Binding this site on a bacterial nitroreductase posed a problem of mixed chemistry. Its strands, loops and helices placed greasy and aromatic side chains among polar groups and charged arginines, so a partner had to cover nonpolar surface while replacing the hydrogen bonds otherwise supplied by water. The partner here was an 84-residue minibinder. All structures and outcomes described below came from computation, and none was measured.

Target sequence: MLPAVGGGMSYRDFINWFSTTPVGSWIAKTFASKVDPALYKLSGGRFTSTGPLTIPQLTLITTGRKSGKPRVVQLGYTEDGDDVLVIASNFGGTNHPAWSYNLDANPEAKIRLGAAEKDVAATRLTDSEKAILWPKIENTIPQMKSYVKRTDRNIKVYRLKERTS

Starting binder sequence: DDDDEKRVKMMQKLQKKVESGKFTIDDIDDLLSLLDDMDDDADELDDDQKKYLKSRKKELKKAKKNNKINMEFVLDIMNFLFRV

A model of the two together, with the target as the first chain:
Amino acid sequence: MLPAVGGGMSYRDFINWFSTTPVGSWIAKTFASKVDPALYKLSGGRFTSTGPLTIPQLTLITTGRKSGKPRVVQLGYTEDGDDVLVIASNFGGTNHPAWSYNLDANPEAKIRLGAAEKDVAATRLTDSEKAILWPKIENTIPQMKSYVKRTDRNIKVYRLKERTS
Amino acid sequence: DDDDEKRVKMMQKLQKKVESGKFTIDDIDDLLSLLDDMDDDADELDDDQKKYLKSRKKELKKAKKNNKINMEFVLDIMNFLFRV
């Protein structure tokens, strides 16, 4: 059933709400699959009906919490000054991603950005810091709007600051 | 570690192909292999994500059989792989 304020609800508000449900997400993606090839081709590979094609990404190397071995993942990120923010959204799922537990256990990590490799130390943002930075995160990774609504999990955000050691 | 590095390199390769407009039907097997690797790590996935994964693998196999790509669909799968 649609939300009660149909006359006051924009098309975008409805689409956003519906696409955050499991069934609605599947339906929206299926419909988009029939329309978006033309949009992609006409835009020269830049845009689809859901926005820009790619987000900025880095490689994160953490120490496995249980194994002690390096674990390597590819993540979206947001810049904040000289620091990098990584978001443990896990596609809006109910489980925290393994790399976030690795950072909780050992905050020393590495990142690769293009050709550069940096040693970093991770700190988890407080809820108030996260609230202040969330608009910037959403600007970089628009999908975060729907992910935060999809789950009751407090999505962890880590600040990665370059170490001088 | 070696398996992590191979996975990341393949993810980077596919992203570069998408960004340059060079992603084609021939890249679907690589994308399927990434989804198969994620299936092996299913402890991180909830039930909705497992259903999503199963559905996406079926769609990719169908796209390959029909020689017909939907790029929004490919991008959505890549965002899922990045756990964004």

In the starting model, the binder's first helix lay along the target strand carrying Val72 and Gln74, while its third and fourth helices and C-terminus met the target loop around Phe91. Each candidate carried mutations in the binder and was compared with the parent sequence, meaning the best design up to that point.

The first candidate combined Asp1Asn, Val8Asn and Arg56Leu, and was predicted to be strongly deleterious. It could not be placed reliably on the target. Binder Val8 had rested against the target's Val72, Val73 and Gln74, a partly greasy patch that a polar amide might suit poorly. Binder Asp1 had only grazed the target and Arg56 had no stable contact, but neither change could be cleared of blame.

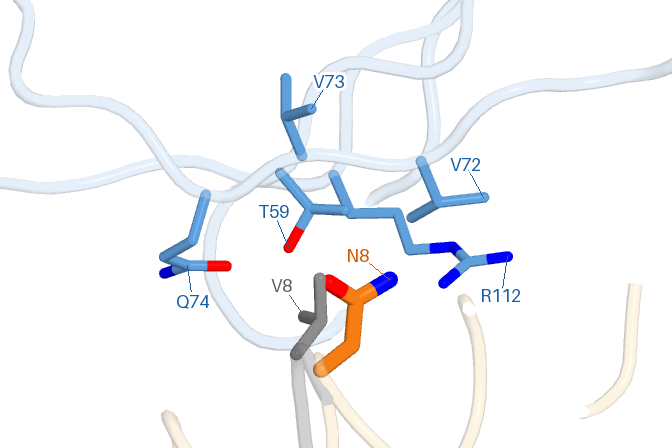
Val8Asn overlaid on the parent's pose near target Val72, Val73 and Gln74, with the old side chain gray, the new one orange and target residues blue. Here and below, any dashes link polar atoms that lie close in one sampled model; a bond that most other predictions lack is treated as absent in the text.

Gln49Thr, Asn79Phe and Phe82Met together were computed to be highly unfavorable, leaving no dependable binding geometry. Binder Gln49 had hydrogen-bonded to the backbone of target Asn90, which a shorter threonine might not reach. Binder Phe82 had leaned on the target's Gln57 and Gln74, whereas Asn79 had made only glancing contacts. Their separate effects were unresolved.

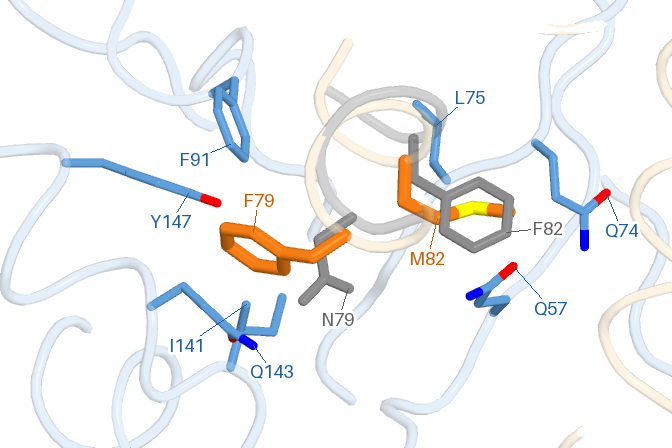
Phe82Met and Asn79Phe overlaid on the parent's pose, with target Gln57, Gln74, Phe91 and Gln143.

With Asp4Val, Glu5Tyr and Val8Asn, the modelled interface deteriorated sharply, and the binder's placement became uncertain. Its Asp4 and Glu5 had formed salt bridges with the target's Arg71 and Arg112, respectively. Removing those charges along with the nonpolar Val8 plausibly undermined the first helix's hold on the strand.

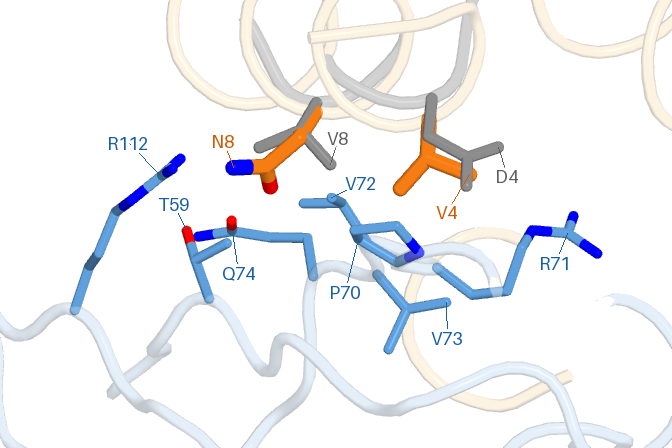
Val8Asn and Asp4Val overlaid on the parent's pose beside target Arg71, Val72 and Gln74.

Phe80Pro alone was predicted to be very harmful, and no trustworthy complex emerged. The original ring, in the binder's fourth helix, had lain against target Phe91. Proline lacks the backbone NH that a helix needs, so it may have distorted the binder's C-terminal end besides removing the ring.

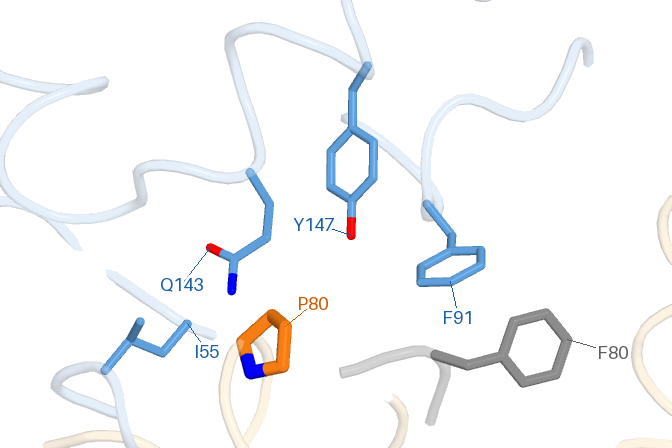
Phe80Pro overlaid on the parent's pose near target Phe91 and Tyr147.

A candidate bearing Gln15Leu, Glu19Lys and Phe82Val was computed to be unfavorable, again without a well-defined pose. Binder Gln15 and Glu19 had hydrogen-bonded to the target's Gln57 and Thr54, respectively. Leucine's side chain cannot make such bonds and lysine reverses the charge, though the smaller residue at binder position 82 could also have contributed.

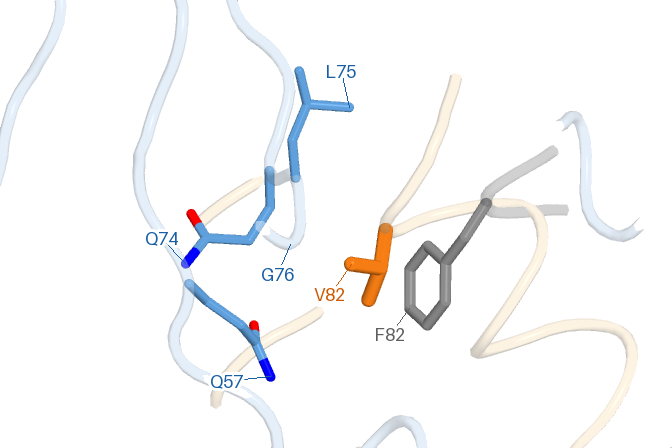
Phe82Val beside target Gln57, Gln74, Leu75 and Gly76.

Gln15Asn with Val84Leu was predicted to be beneficial. The binder shifted, and its shorter Asn15 gave up the hydrogen bond to target Gln57. Its terminal Leu84 kept valine's contacts with the target's Ile55 and Tyr147 and the backbone pairing with Phe91, while its backbone traded a bond to target Tyr147 for one to Ser89. A better-seated terminus was a plausible explanation, although neither mutation was tested alone. Both entered the parent sequence.

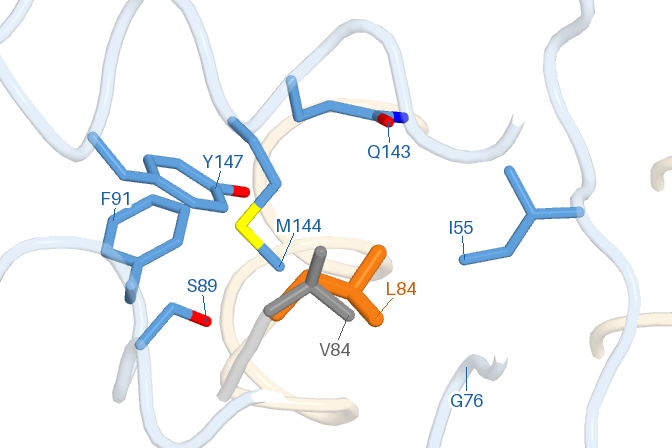
Val84Leu among target Ile55, Ser89, Phe91 and Tyr147.

The next candidate, carrying Gln49Ser, Arg56Phe and Phe82Met, was predicted to be severely deleterious and had no reliable placement. Serine may have been too short to preserve binder Gln49's bond to the backbone of target Asn90. The ring that met target Gln57 and Gln74 was also gone, and binder position 56 had lost its charge, so the cause remained ambiguous.

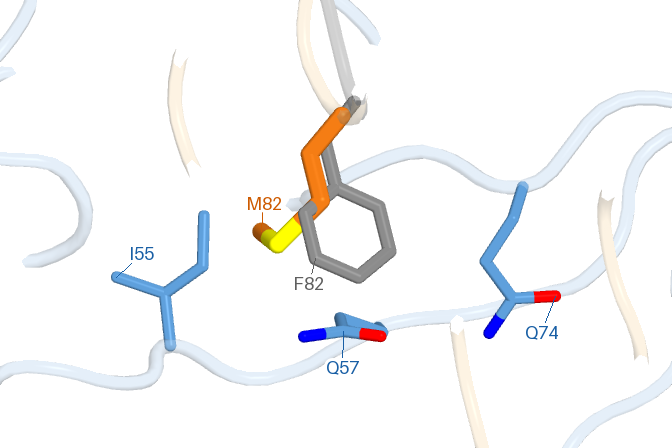
Phe82Met overlaid on the parent's pose near target Ile55, Gln57 and Gln74.

Asp48Tyr plus Asn79Gln was predicted to be neutral. The binder's new Tyr48 reached target Arg150, and its Gly21 gained a backbone bond to target Gly44. However, Gln79 merely touched target Gln143, where asparagine had hydrogen-bonded to it and also contacted target Phe91. Gains and losses may have cancelled, and the parent sequence was retained.

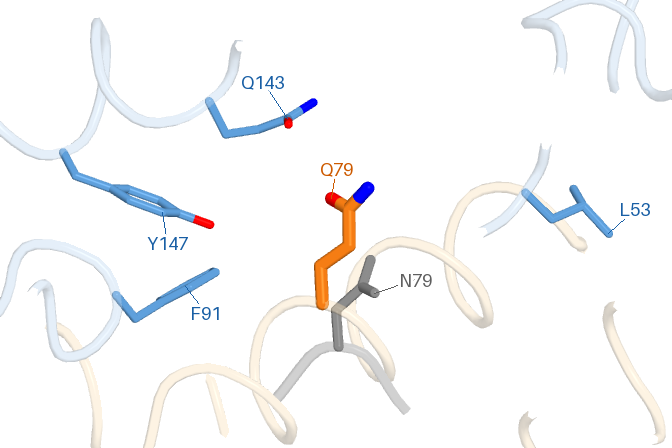
Asn79Gln with target Phe91, Gln143 and Tyr147.

Arg83Ser by itself was computed to be favorable. Near the end of the binder's fourth helix, serine preserved the backbone bonds to the target's Ser89, Asn90 and Phe91 and added a hydrogen bond to target Tyr147. As the pose adjusted, binder Asn15, Gln49 and Asn79 gained bonds to target Thr54, Asn90 and the Ile55 backbone, respectively, while binder Glu19 and Glu44 lost some contacts. The small side chain probably let this segment settle more comfortably, and it was carried forward.

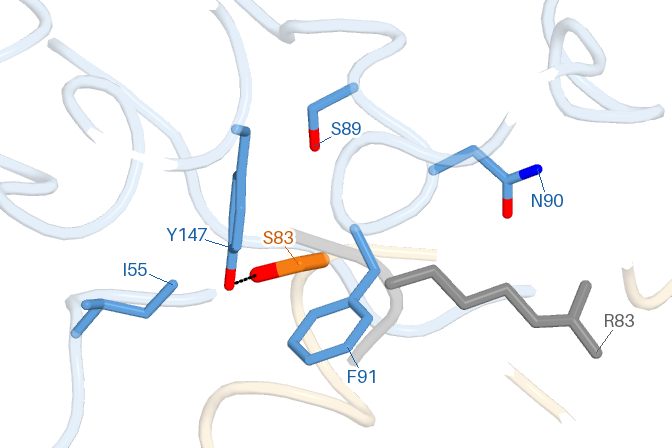
Arg83Ser beside target Ser89, Asn90, Phe91 and Tyr147.

When Gln49Ala and Ser83Phe were introduced, the modelled interface deteriorated. The new ring found nonpolar company in the target's Ile55, Ile87, Ile141, Met144 and Tyr147, but position 83 lost its backbone bonds to the target loop. Binder Ala49 touched target Phe91 and no longer bonded to Asn90. The added hydrophobic contact apparently did not repay the lost polar anchoring.

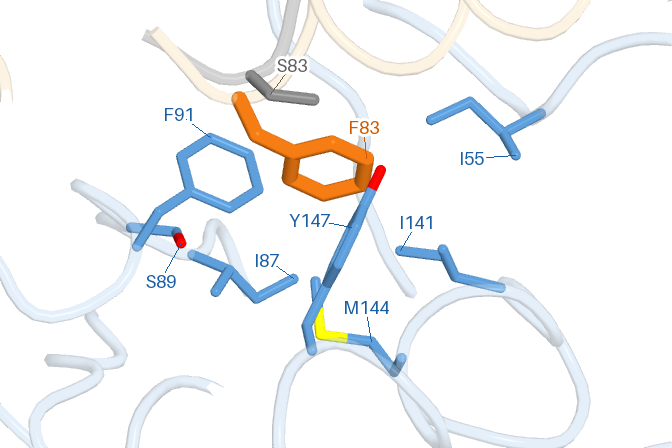
Ser83Phe among target Ile55, Ile87, Ile141, Met144 and Tyr147.

Tyr52Gln paired with Glu72Asn was predicted to be markedly harmful. Binder Gln52 still touched target Phe91, though without an aromatic face, and position 72 remained peripheral. The binder moved, losing bonds from its Asn79, Phe82 and Ser83 to the target's Ile55, Gly76 and Ser89, respectively. Losing the ring may have loosened this whole region.

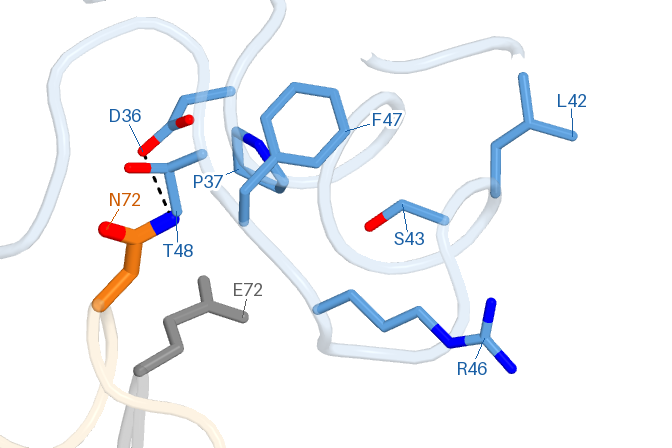
Glu72Asn near target Asp36, Arg46 and Thr48.

Tyr52Lys, made alone, was computed to be strongly unfavorable. The lysine, in the binder's third helix, still contacted target Phe91 but brought a positive charge close to target Arg150. Repulsion could have mattered, yet uncharged glutamine had also fared badly, making the missing aromatic ring the more general explanation.

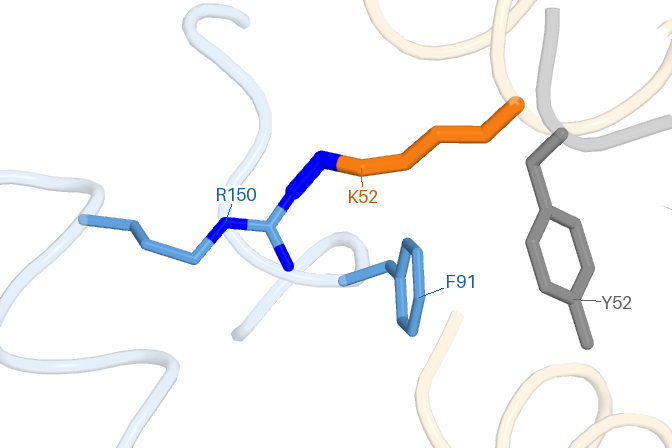
Tyr52Lys with target Phe91 and Arg150.

The combination of Lys51Ala, Asn70Asp and Phe80Met was predicted to be helpful. Binder positions 51 and 70 had no persistent target contact before or after, and Met80 took over the contact with target Phe91. Binder Met38 and Gln49 now also met that ring, and Glu44 regained a backbone bond to target Asn95, although Ser83 lost its bond to target Tyr147. Flexible methionine may have allowed a closer fit around the ring, but credit could not be divided. All three mutations joined the parent sequence.

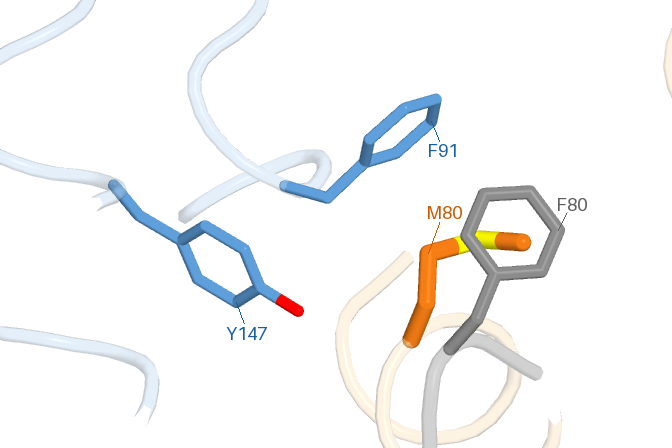
Phe80Met beside target Phe91 and Tyr147.

For Arg56Phe with Leu84Ile, the modelled interface deteriorated greatly, leaving the binder's position unresolved. Its Leu84 had by then been resting on target Phe91, with a backbone bond to target Trp99, while its Arg56 had no lasting contact. This pair alone could not show which change was responsible.

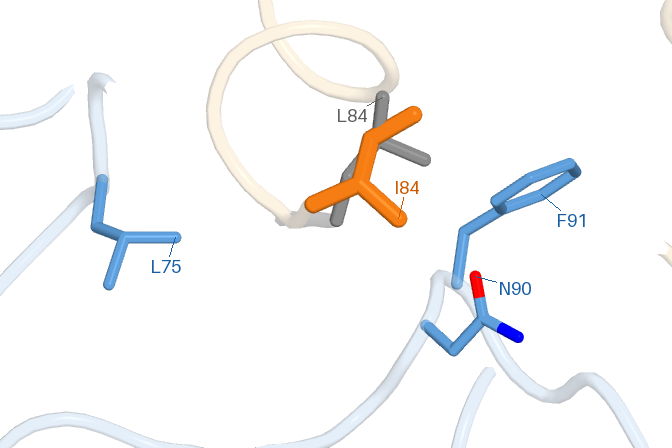
Leu84Ile overlaid on the parent's pose near target Leu75, Asn90 and Phe91.

Asp1Ser, Tyr52Lys and Asp76Glu were together predicted to be deleterious. Binder Ser1 kept the backbone pairing with target Pro70, and position 76 stayed free of steady contacts. In the shifted pose, binder Lys52 left target Phe91 and again approached Arg150. Given its earlier behavior, lysine was the likeliest cause.

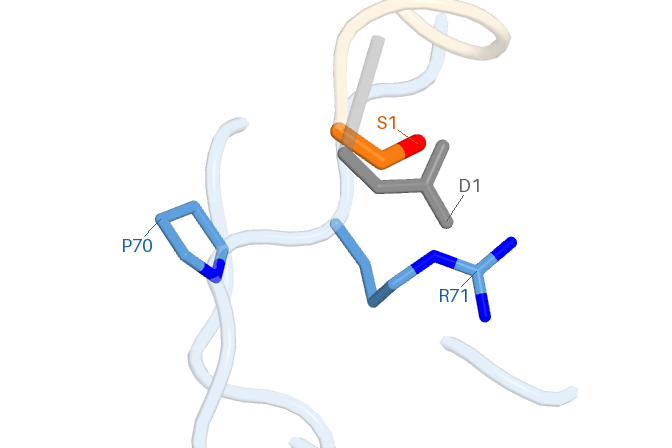
Asp1Ser next to target Pro70 and Arg71.

On its own, Asn79Phe was computed to be unfavorable. The ring still touched the target's Ile55 and Gln143 but could not reproduce asparagine's hydrogen bond to the Ile55 backbone. The pose moved, and binder Asn15 and Phe82 lost contacts with target Thr54. Since glutamine had been tolerated in an earlier pair, this position seemed to prefer an amide.

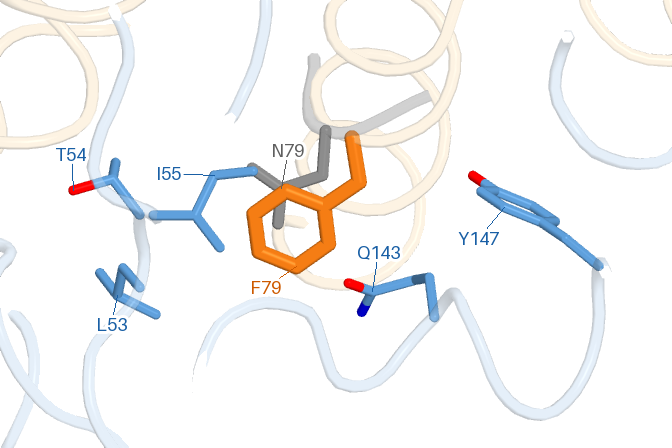
Asn79Phe near target Thr54, Ile55 and Gln143.

Asp48Glu, Phe82Ala and Leu84Ile were collectively predicted to be harmless, with no clear gain, so the parent sequence stood. Binder Glu48 formed a salt bridge with target Arg150. Ala82 lost side-chain contacts but kept the backbone pairing with target Gly76, and Ile84 left target Phe91 while retaining the bond to Trp99. The preserved backbone bonds and new charge pair may have offset the reduced packing.

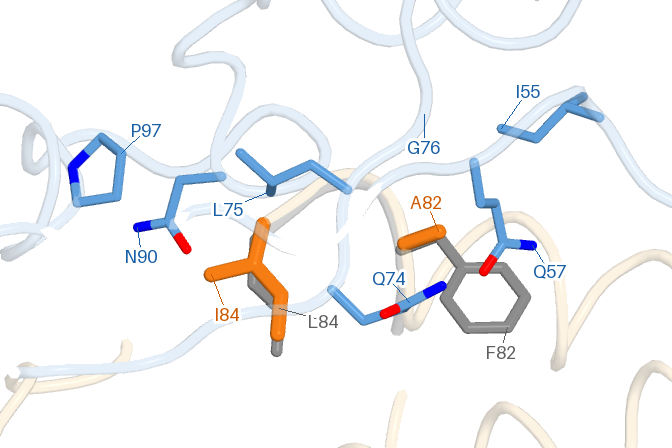
Phe82Ala and Leu84Ile with target Gln57, Leu75, Gly76 and Asn90.

Arg56Phe in isolation was predicted to be strongly deleterious, with no credible docking arrangement. The contacts did not explain this, because the arginine had no consistent partner on the target. An effect on the binder's own third helix was possible, and this mutation could have accounted for the earlier losses that included it.

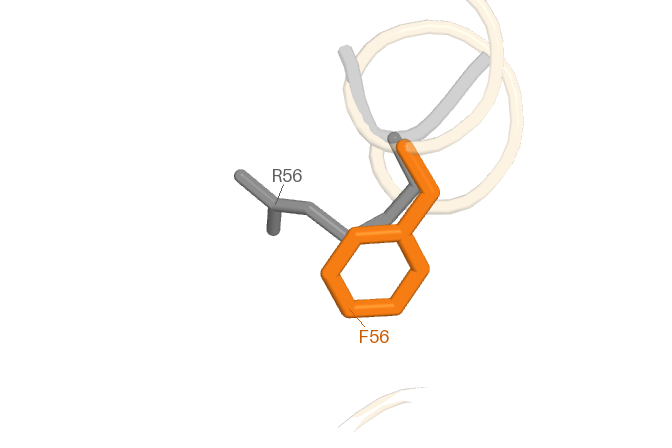
Arg56Phe overlaid on the parent's pose, with no target residue close enough to be drawn.

The best design overall carried Gln15Asn, Lys51Ala, Asn70Asp, Phe80Met, Arg83Ser and Val84Leu. Its interface was confidently modelled and was predicted to be far better than the starting one.

Final binder sequence: DDDDEKRVKMMQKLNKKVESGKFTIDDIDDLLSLLDDMDDDADELDDDQKAYLKSRKKELKKAKKNNKIDMEFVLDIMNMLFSL

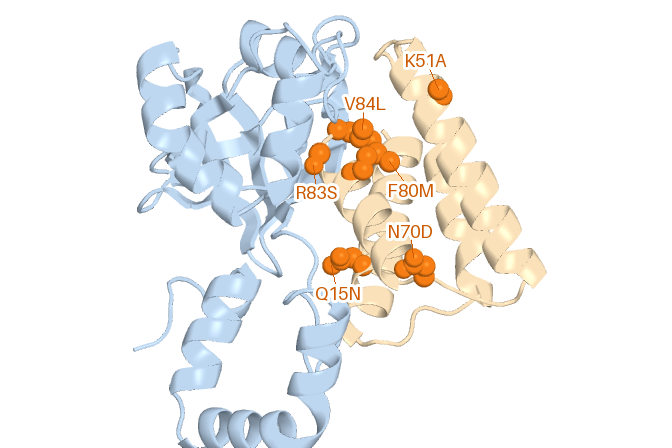
The final complex, with the target pale blue, the binder pale orange and side chains that differ from the start shown as orange spheres.

The predictions favored a binder that surrounded target Phe91 with an aromatic residue at position 52 and flexible nonpolar residues such as Met80 and Leu84. They favored a small serine at binder position 83, within a C-terminal segment whose backbone bonded to the target's Gly76, Ser89, Asn90, Phe91 and Trp99. Binder amides at 49 and 79 suited the target backbone at Asn90 and Ile55. Along the binder's first helix, the best model retained acidic Asp4 and Glu5 opposite the target's arginines, nonpolar Val8 against its strand, and polar Gln12, Asn15 and Glu19 for hydrogen bonding, although none of these was tested singly.

The predictions argued against proline at binder position 80, lysine at 52 and bulky rings at 79 or, less certainly, 83. They also disfavored replacing binder Arg56 with a hydrophobic residue, even though it lacked a steady target contact. Extra nonpolar contact was not favored when it came at the expense of hydrogen bonds to the target's backbone.